# Fitting a nanobody to a Xanthomonas two-component regulatory protein

A protein surface that mixes hydrocarbon, aromatic rings and charge poses a double problem: a binder must cover the nonpolar groups without crowding them or stranding nearby charges. The target here, a Xanthomonas two-component system regulatory protein (possibly a single domain of it), offered such a surface, and the binder was a nanobody (VHH). All structures and reported effects were computed, not measured.

Target sequence: MRAVLLGATGRDLDLTQVEFRLLRTLCAAPGRVYSREQLMDHVYVDHRIVTDRTVDSHIKNLRRKLAEVGGEEWVRSVYGVGYRFEYLATEA

Starting nanobody: EVQLVESGGGLVQAGGSLRLSCVASGINISNHLLAWYRQPPGNERDWVATIIRGLSLEADSVKGRFTVSRDNAKNTLYLQMNSLEPEDTATYYCWDYRHDIWGQGTLVTVSS

Structure prediction before any mutation:
């Protein structure tokens, strides 16, 4: 399993392969809305990954893990369509 | 008058290393989503890496070889490139999501 390094403490988020690929797909084009089918196409193009879970279940787990770095709201649901990545910078 | 300025590109032999810099002015980048993209000669601009606060992500093509980071004191984004291959030859651009601005690019040429 590939680890995505760094919360504020430097801790590994321990993402599964599917979770990592979903995050990477969404982050590569912030703001773009991906359907569930499009997300699976991007995740499985070069791999024979068999998963017993839906995209929605993987996103739920991904959000839970992103909460460790304050990012649980970065992956947004677009009702009836799918998901997108959004990041609103907090002014410090 | 927000600006991003890349530097650090050049000619390097395969297997070599370079560190690219992207200096921001007119904005504080410590909270920003920042990314590196590259455009190989005659091709489309491809995503390379993204940094968001303490989270970094890299494209599969550069995994384990490139590391994105930032130095808040210098308001600078970095791309450390190791084990360079001829396929890494491209103009490298930094991008700020919030303002949708790009730098001018810095050319990296990897010779065999």
């Amino acid at each position: 399993m590939r680890a995505v390094l760094l919360g504020a403490t430097g801790r590994d988020l321990d993402l599964t392969q599917v979770e990592f690929r979903l995050l990477r797909t969404l982050c590569a084009a912030p703001g773009r809305v991906y359907s569930r089918e499009q997300l699976m196409d991007h995740v499985y193009v070069d791999h024979r990954i068999v998963t017993d879970r839906t995209v929605d279940s993987h996103i739920k787990n991904l959000r839970r893990k992103l909460a460790e770095v304050g990012g649980e709201e970065w992956v947004r649901s677009v009702y009836g369509v799918g998901y997108r990545f959004e990041y609103l910078a907090t002014e410090a | 008058e927000v600006q991003l300025v890349e530097s650090g590109g050049g000619l390097v032999q395969a297997g070599g290393s370079l560190r690219l810099s992207c200096v921001a002015s007119g904005i504080n980048i410590s909270n920003h989503l920042l990314a590196w993209y590259r455009q190989p000669p005659g091709n489309e601009r491809d995503w390379v890496a993204t940094i968001i606060r303490g989270l970094s992500l890299e494209a599969d093509s550069v995994k384990g070889r490139f590391t994105v980071s930032r130095d808040n004191a210098k308001n600078t984004l970095y791309l450390q490139m190791n084990s360079l291959e001829p396929e890494d030859t491209a103009t490298y651009y930094c991008w700020d999501y919030r303002h949708d601005i790009w730098g001018q690019g810095t050319l990296v040429t990897v010779s065999s």

Residues are numbered sequentially along each chain, not by an antibody convention. All substitutions were in the nanobody's complementarity-determining regions (CDRs). Each candidate was built on and compared with the template, the best design up to that point.

## p.Ile52Asn and p.Leu57Met

In CDR2, Ile52 lay against target Trp74, Phe85 and Tyr87, and Leu57 against target Phe20, Leu23 and Cys27. The double variant was predicted to be impaired in binding and was discarded. No reliable complex emerged. A polar amide probably suited the aromatic cluster poorly, although methionine could have shared the blame.

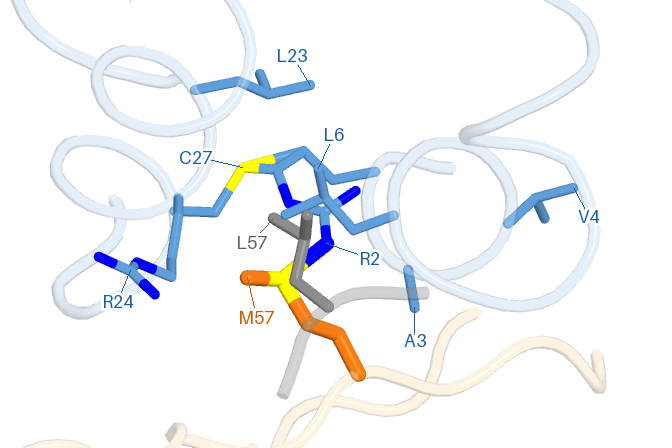
The p.Leu57Met site near target Leu23, Arg24 and Cys27, with the old side chain gray, the new one orange and target residues blue. Dashes in these pictures mark polar contacts in a single prediction; a bond that most other predictions lack is treated as absent in the text.

## p.Leu33Tyr, p.Thr50Arg and p.Ser56Asp

Leu33 of CDR1 contacted target Pro30, Phe85 and Tyr87. In CDR2, Thr50 grazed target Cys27, and Ser56 grazed Leu5 and Leu6. Together the substitutions hurt predicted binding, and the template stood. The candidate's placement was uncertain; added bulk or charge beside nonpolar groups may have been responsible.

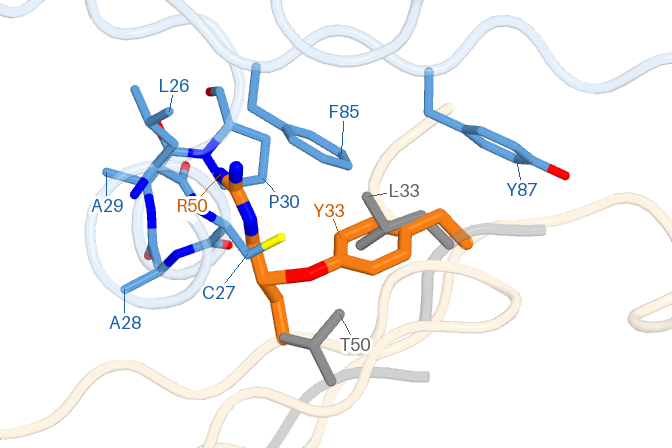
The p.Leu33Tyr and p.Thr50Arg sites, overlaid on the template's pose, near target Cys27, Pro30, Phe85 and Tyr87.

## p.Leu33His, p.Leu57Ile and p.Tyr97Phe

This candidate altered Leu33 and Leu57 again, along with Tyr97 of CDR3, which rested on target Pro30. It was a weaker predicted hit than the template and was dropped. With no dependable geometry, the causes could not be separated, though histidine was a polar replacement for a leucine in nonpolar surroundings.

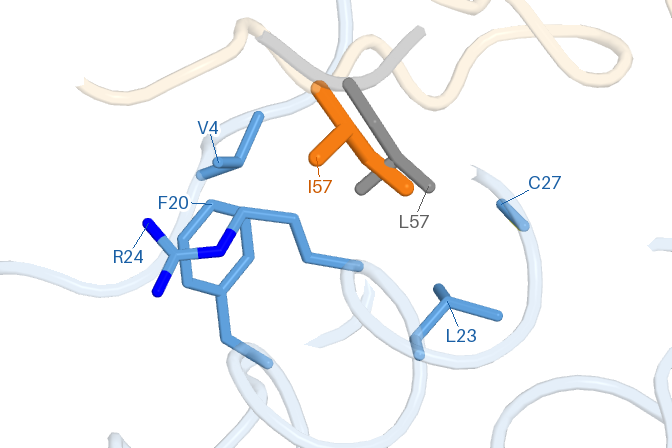
The p.Leu57Ile site near target Phe20, Leu23, Arg24 and Cys27.

## p.Arg53His

Arg53 of CDR2 only brushed target Val69, Gly70, Trp74 and Tyr87. Histidine kept predicted affinity near baseline, so the template was retained. The new ring packed against Trp74 and Tyr87 and hydrogen-bonded to the latter, but binder Arg98 lost its salt bridge to target Glu91, perhaps offsetting the gain.

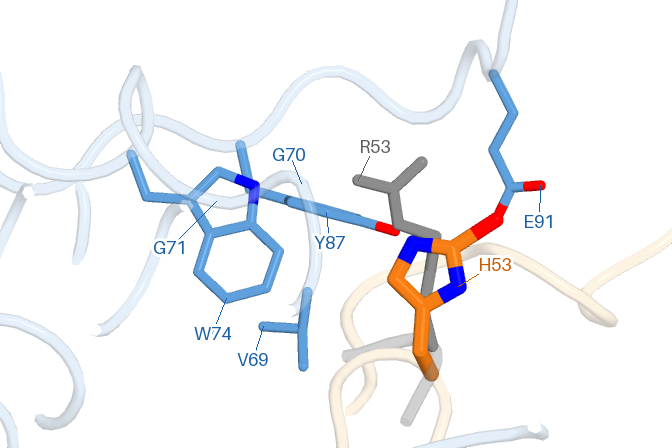
The p.Arg53His site near target Val69, Trp74, Tyr87 and Glu91.

## p.Trp95Val and p.Tyr97Lys

Both CDR3 aromatics, Trp95 and Tyr97, leaned on target Pro30. Modelled binding was impaired, and the pair was rejected. No trustworthy arrangement was found. Aromatic faces pack well against proline, so removing both may have left it poorly covered.

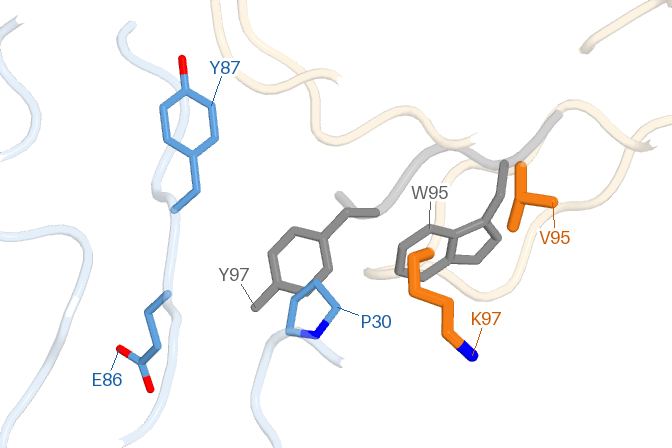
The p.Trp95Val and p.Tyr97Lys sites, overlaid on the template's pose, near target Pro30, Glu86 and Tyr87.

## p.Arg53Met

Methionine replaced the loosely engaged Arg53 beside target Trp74 and Tyr87. It neither helped nor hurt predicted binding appreciably and was not adopted. It packed against both rings, while binder Leu33 lost contact with target Pro30. A positive charge at position 53 appeared dispensable.

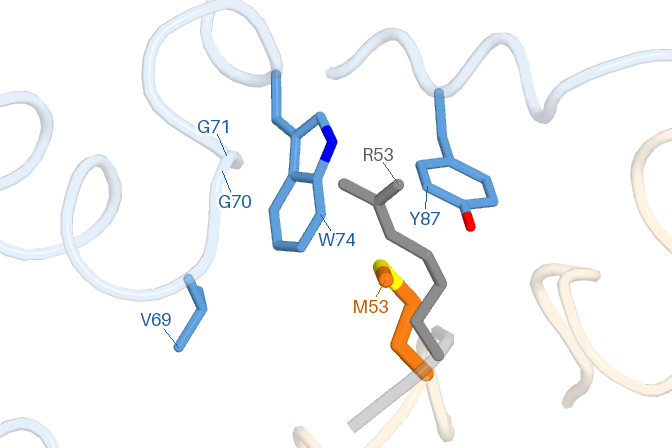
The p.Arg53Met site near target Val69, Trp74 and Tyr87.

## p.Leu55Gln

Leu55 of CDR2 sat against target Trp74. The glutamine variant was a weaker computed hit and was set aside. It could not be placed with confidence. Because this substitution came alone, it suggested that the site needed hydrocarbon, not an amide costly to strip of water.

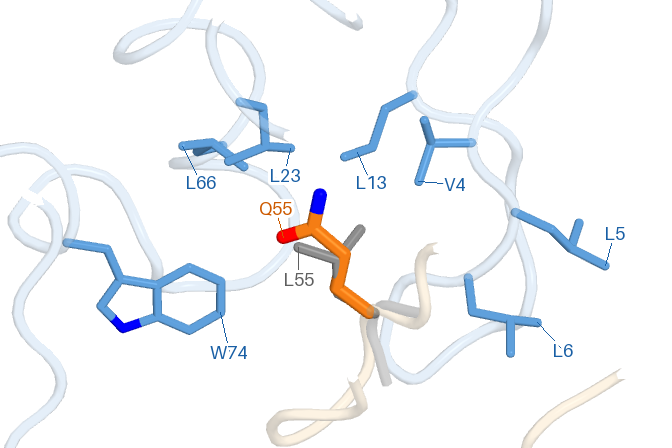
The p.Leu55Gln site, overlaid on the template's pose, near target Leu23, Leu66 and Trp74.

## p.Gly54Lys, p.Ser56Thr and p.Leu57Val

Gly54 and Ser56 skimmed target Leu5 and Leu6, Gly54 also reaching Gly7, while Leu57 met Phe20, Leu23 and Cys27. The combination raised predicted affinity and became the template. Lys54 and Thr56 remained peripheral, and Val57 packed against target Phe20, Leu23 and Arg24. A shorter side chain may have fitted the helix better, but no substitution was tested alone.

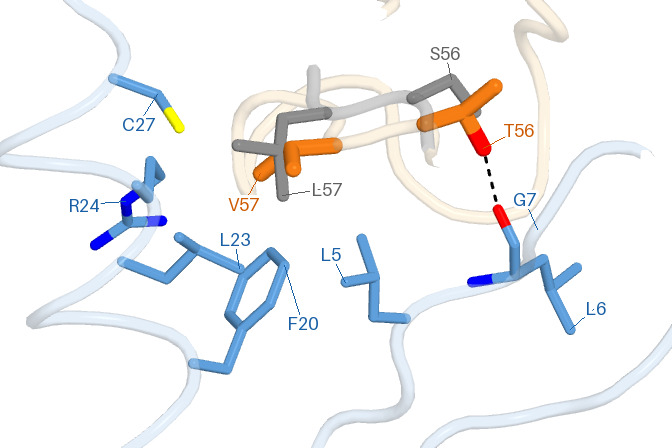
The p.Leu57Val and p.Ser56Thr sites near target Leu5, Leu6, Phe20, Leu23 and Arg24.

## p.Arg53Lys and p.Tyr97Arg

In the new template, Arg53 hydrogen-bonded to target Tyr87, and Tyr97 contacted Pro30 and Tyr87. Predicted binding improved, and both substitutions were carried forward. Lys53 lay along target Trp74 and Tyr87, while Arg97 formed a salt bridge with Glu86 and packed against Leu88.

Elsewhere, binder His32 gained contact with target Ala89, Trp47 reached Cys27, and Thr50 hydrogen-bonded to the Cys27 backbone. The new charge pair was a plausible contributor, though this candidate could not separate it from the lysine.

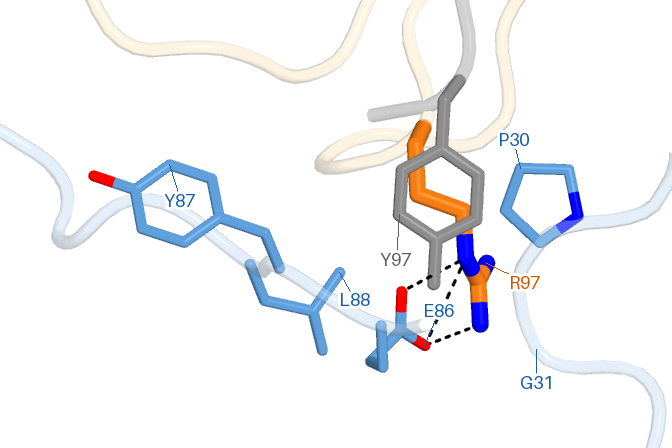
The p.Tyr97Arg site near target Pro30, Glu86, Tyr87 and Leu88.

## p.Leu33Val

Leu33 now bridged target Pro30 and Phe85. Valine badly hurt predicted binding, so leucine stayed. No convincing complex was obtained. Valine is also nonpolar, but is shorter and branches nearer the backbone, suggesting that reach and shape mattered here.

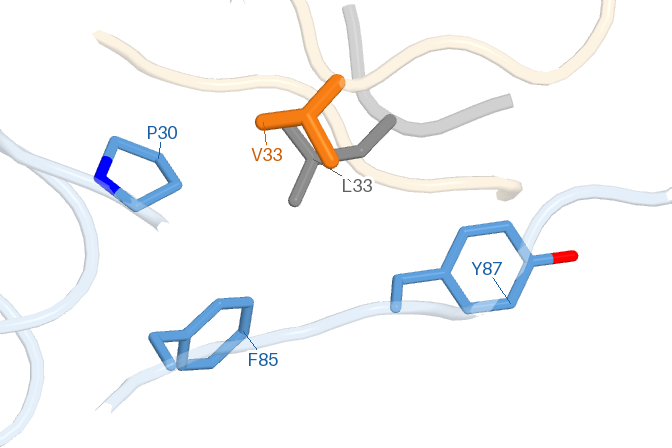
The p.Leu33Val site near target Pro30, Phe85 and Tyr87.

## p.Ile52Gly and p.Arg97Lys

Ile52 contacted the target's aromatic cluster, and Arg97 engaged Glu86 and Leu88. This candidate was a much weaker predicted hit and was abandoned. Its orientation was unresolved. Glycine probably left a gap and loosened the loop, but lysine, despite preserving the charge, could not be cleared.

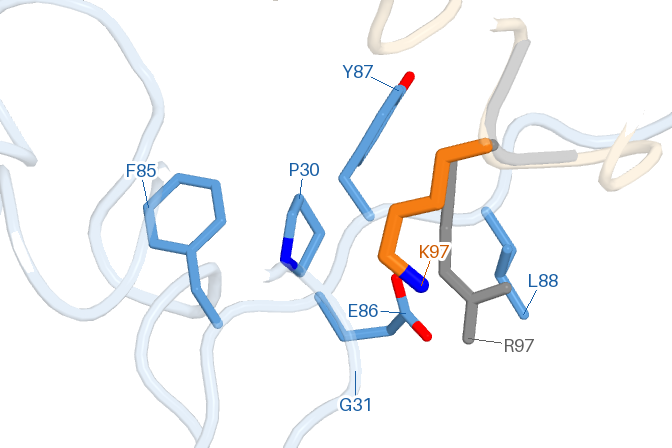
The p.Arg97Lys site, overlaid on the template's pose, near target Pro30, Glu86 and Leu88.

## p.Arg97Ser

Serine alone replaced the arginine that reached target Glu86 and Leu88. It lowered expected affinity and was not kept. Ser97 made no persistent target contact, and the contacts recently gained by binder His32, Trp47 and Thr50 disappeared. Arginine therefore seemed to help seat the wider interface.

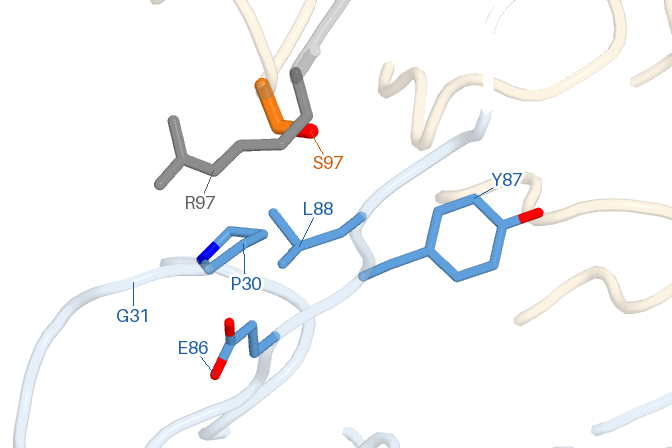
The p.Arg97Ser site near target Glu86, Tyr87 and Leu88.

## p.Leu33Ile and p.Ile52Leu

Leu33, on target Pro30 and Phe85, and Ile52, on Trp74, Phe85 and Tyr87, exchanged identities. Predicted binding was severely impaired, leaving the template in place. No credible binding mode remained. Since the residues are isomers, branching was the likely cause, at either position or both.

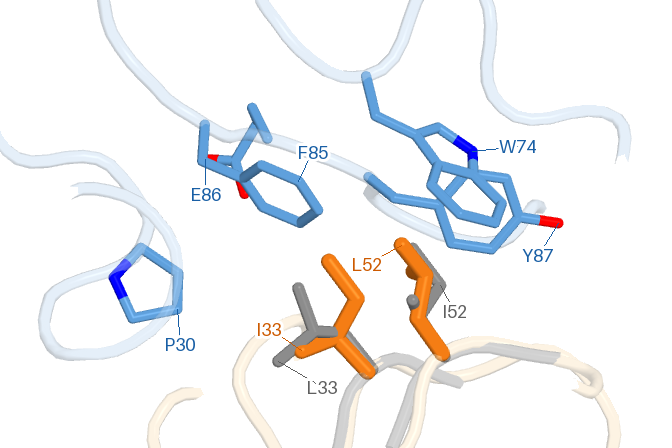
The p.Leu33Ile and p.Ile52Leu sites, overlaid on the template's pose, near target Pro30, Trp74, Phe85 and Tyr87.

## p.Thr50Gln, p.Leu55Thr and p.Val57Leu

Thr50 hydrogen-bonded to the target's Cys27 backbone, Leu55 touched Leu5 and Trp74, and Val57 touched Leu23, Arg24 and Cys27. The set greatly hurt modelled binding and was discarded. The complex was poorly defined. A polar residue at 55 echoed the earlier glutamine, but any of the three could have contributed.

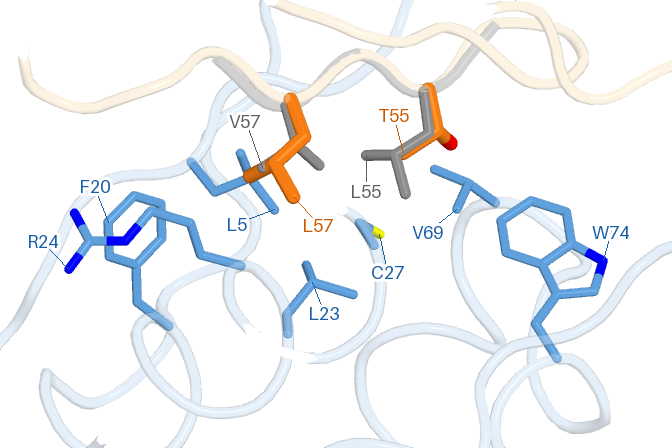
The p.Leu55Thr and p.Val57Leu sites, overlaid on the template's pose, near target Leu5, Leu23, Cys27 and Trp74.

## p.Val57Leu, p.Arg97Tyr and p.Arg98Ser

Val57 lay on the target helix, and Arg97 paired with target Glu86. Arg98 of CDR3 packed against target Leu88 and Ala89 and hydrogen-bonded to the Ala89 backbone. The candidate was a far weaker predicted hit and was rejected.

Leu57 contacted target Leu5, Leu23 and Cys27, Tyr97 returned to Pro30 and Tyr87, and Ser98 only grazed Ala89 and Glu91. Binder Leu33 lost target Pro30, and Trp47 and Thr50 lost Cys27. Removing both arginines from an acidic edge probably mattered, though leucine's share was unknown.

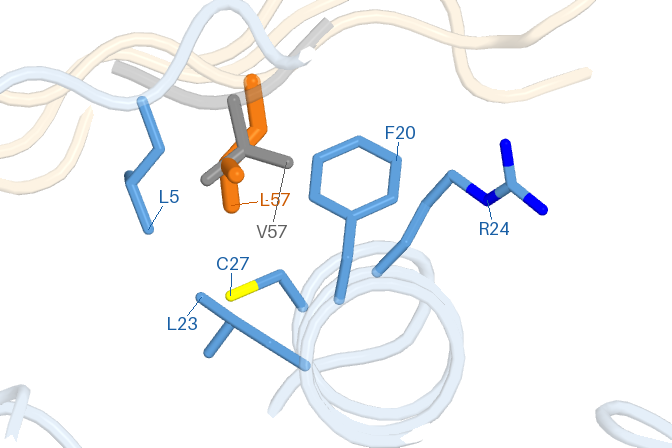
The p.Val57Leu site near target Leu5, Leu23, Arg24 and Cys27.

## p.Asn31Val and p.His32Val

In CDR1, Asn31 brushed target Tyr87 and Ala89, and His32 rested on Ala89. The valines lowered predicted affinity and were not retained. Neither made substantial contact. Binder Arg97 shifted its packing from target Leu88 to Pro30, and His99 lost a hydrogen bond to Glu91, suggesting that the disturbance had spread to CDR3.

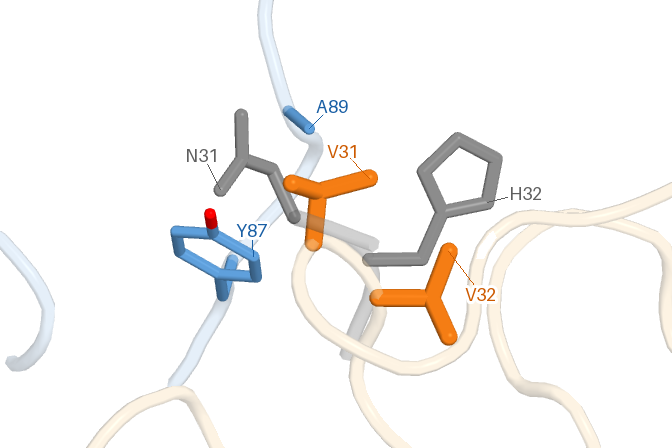
The p.Asn31Val and p.His32Val sites near target Tyr87 and Ala89.

## p.Ile52Val

This substitution removed one carbon from the side chain facing target Trp74, Phe85 and Tyr87. Predicted binding was greatly improved, and the candidate became the template. Val52 kept all three partners. Binder Leu55 gained target Leu66, Asp60 packed against Arg24, and Arg98 formed a salt bridge with Glu91. The smaller residue, still branched next to the backbone, may have let the surfaces settle closer.

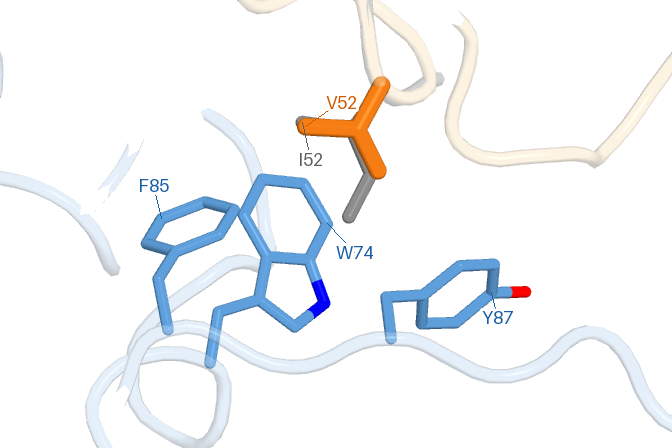
The p.Ile52Val site near target Trp74, Phe85 and Tyr87.

## The resulting design and the target's preferences

The best design carried p.Ile52Val, p.Arg53Lys, p.Gly54Lys, p.Ser56Thr, p.Leu57Val and p.Tyr97Arg. It was predicted to bind far better than the starting nanobody, with a confidently modelled interface.

Final nanobody: EVQLVESGGGLVQAGGSLRLSCVASGINISNHLLAWYRQPPGNERDWVATIVKKLTVEADSVKGRFTVSRDNAKNTLYLQMNSLEPEDTATYYCWDRRHDIWGQGTLVTVSS

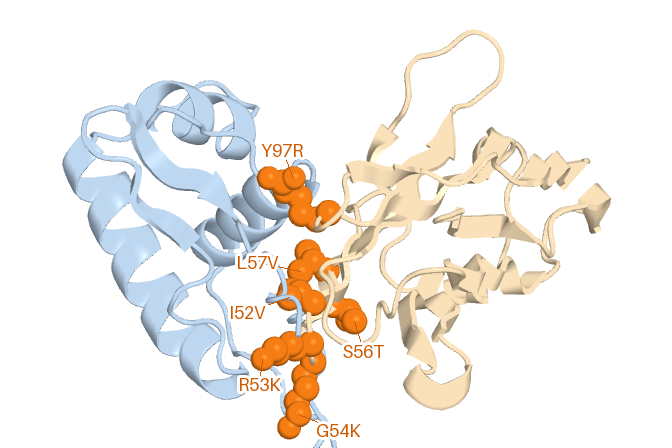
The final complex, with the target pale blue, the nanobody pale orange and side chains that differ from the start as orange spheres.

The predictions favored a closely fitted nonpolar core: binder Leu33 on target Pro30 and Phe85, Val52 among Trp74, Phe85 and Tyr87, and Leu55 against Leu23, Leu66, Trp74 and Phe85. Binder Trp95 covered Pro30, and Val57 suited the target helix, although its benefit was never isolated. Position 53 tolerated varied side chains able to lie against aromatic rings.

Around this core, the models favored complementary charges, with binder Arg97 and Arg98 meeting target Glu86 and Glu91, and framework Asp60 meeting Arg24. Binder Tyr37, Trp47 and Thr50 supplied hydrogen bonds to the target backbone at Cys27 and Ala28.

Single substitutions argued against shortening Leu33, putting a polar amide at 55 or trimming Arg97 to serine. Combined ones cautioned, less firmly, against asparagine, glycine or leucine at 52, valines at 31 and 32, and losing both aromatics at 95 and 97. Above all, the predictions favored matching each side chain's size and branching to its site, since hydrophobicity alone was not enough.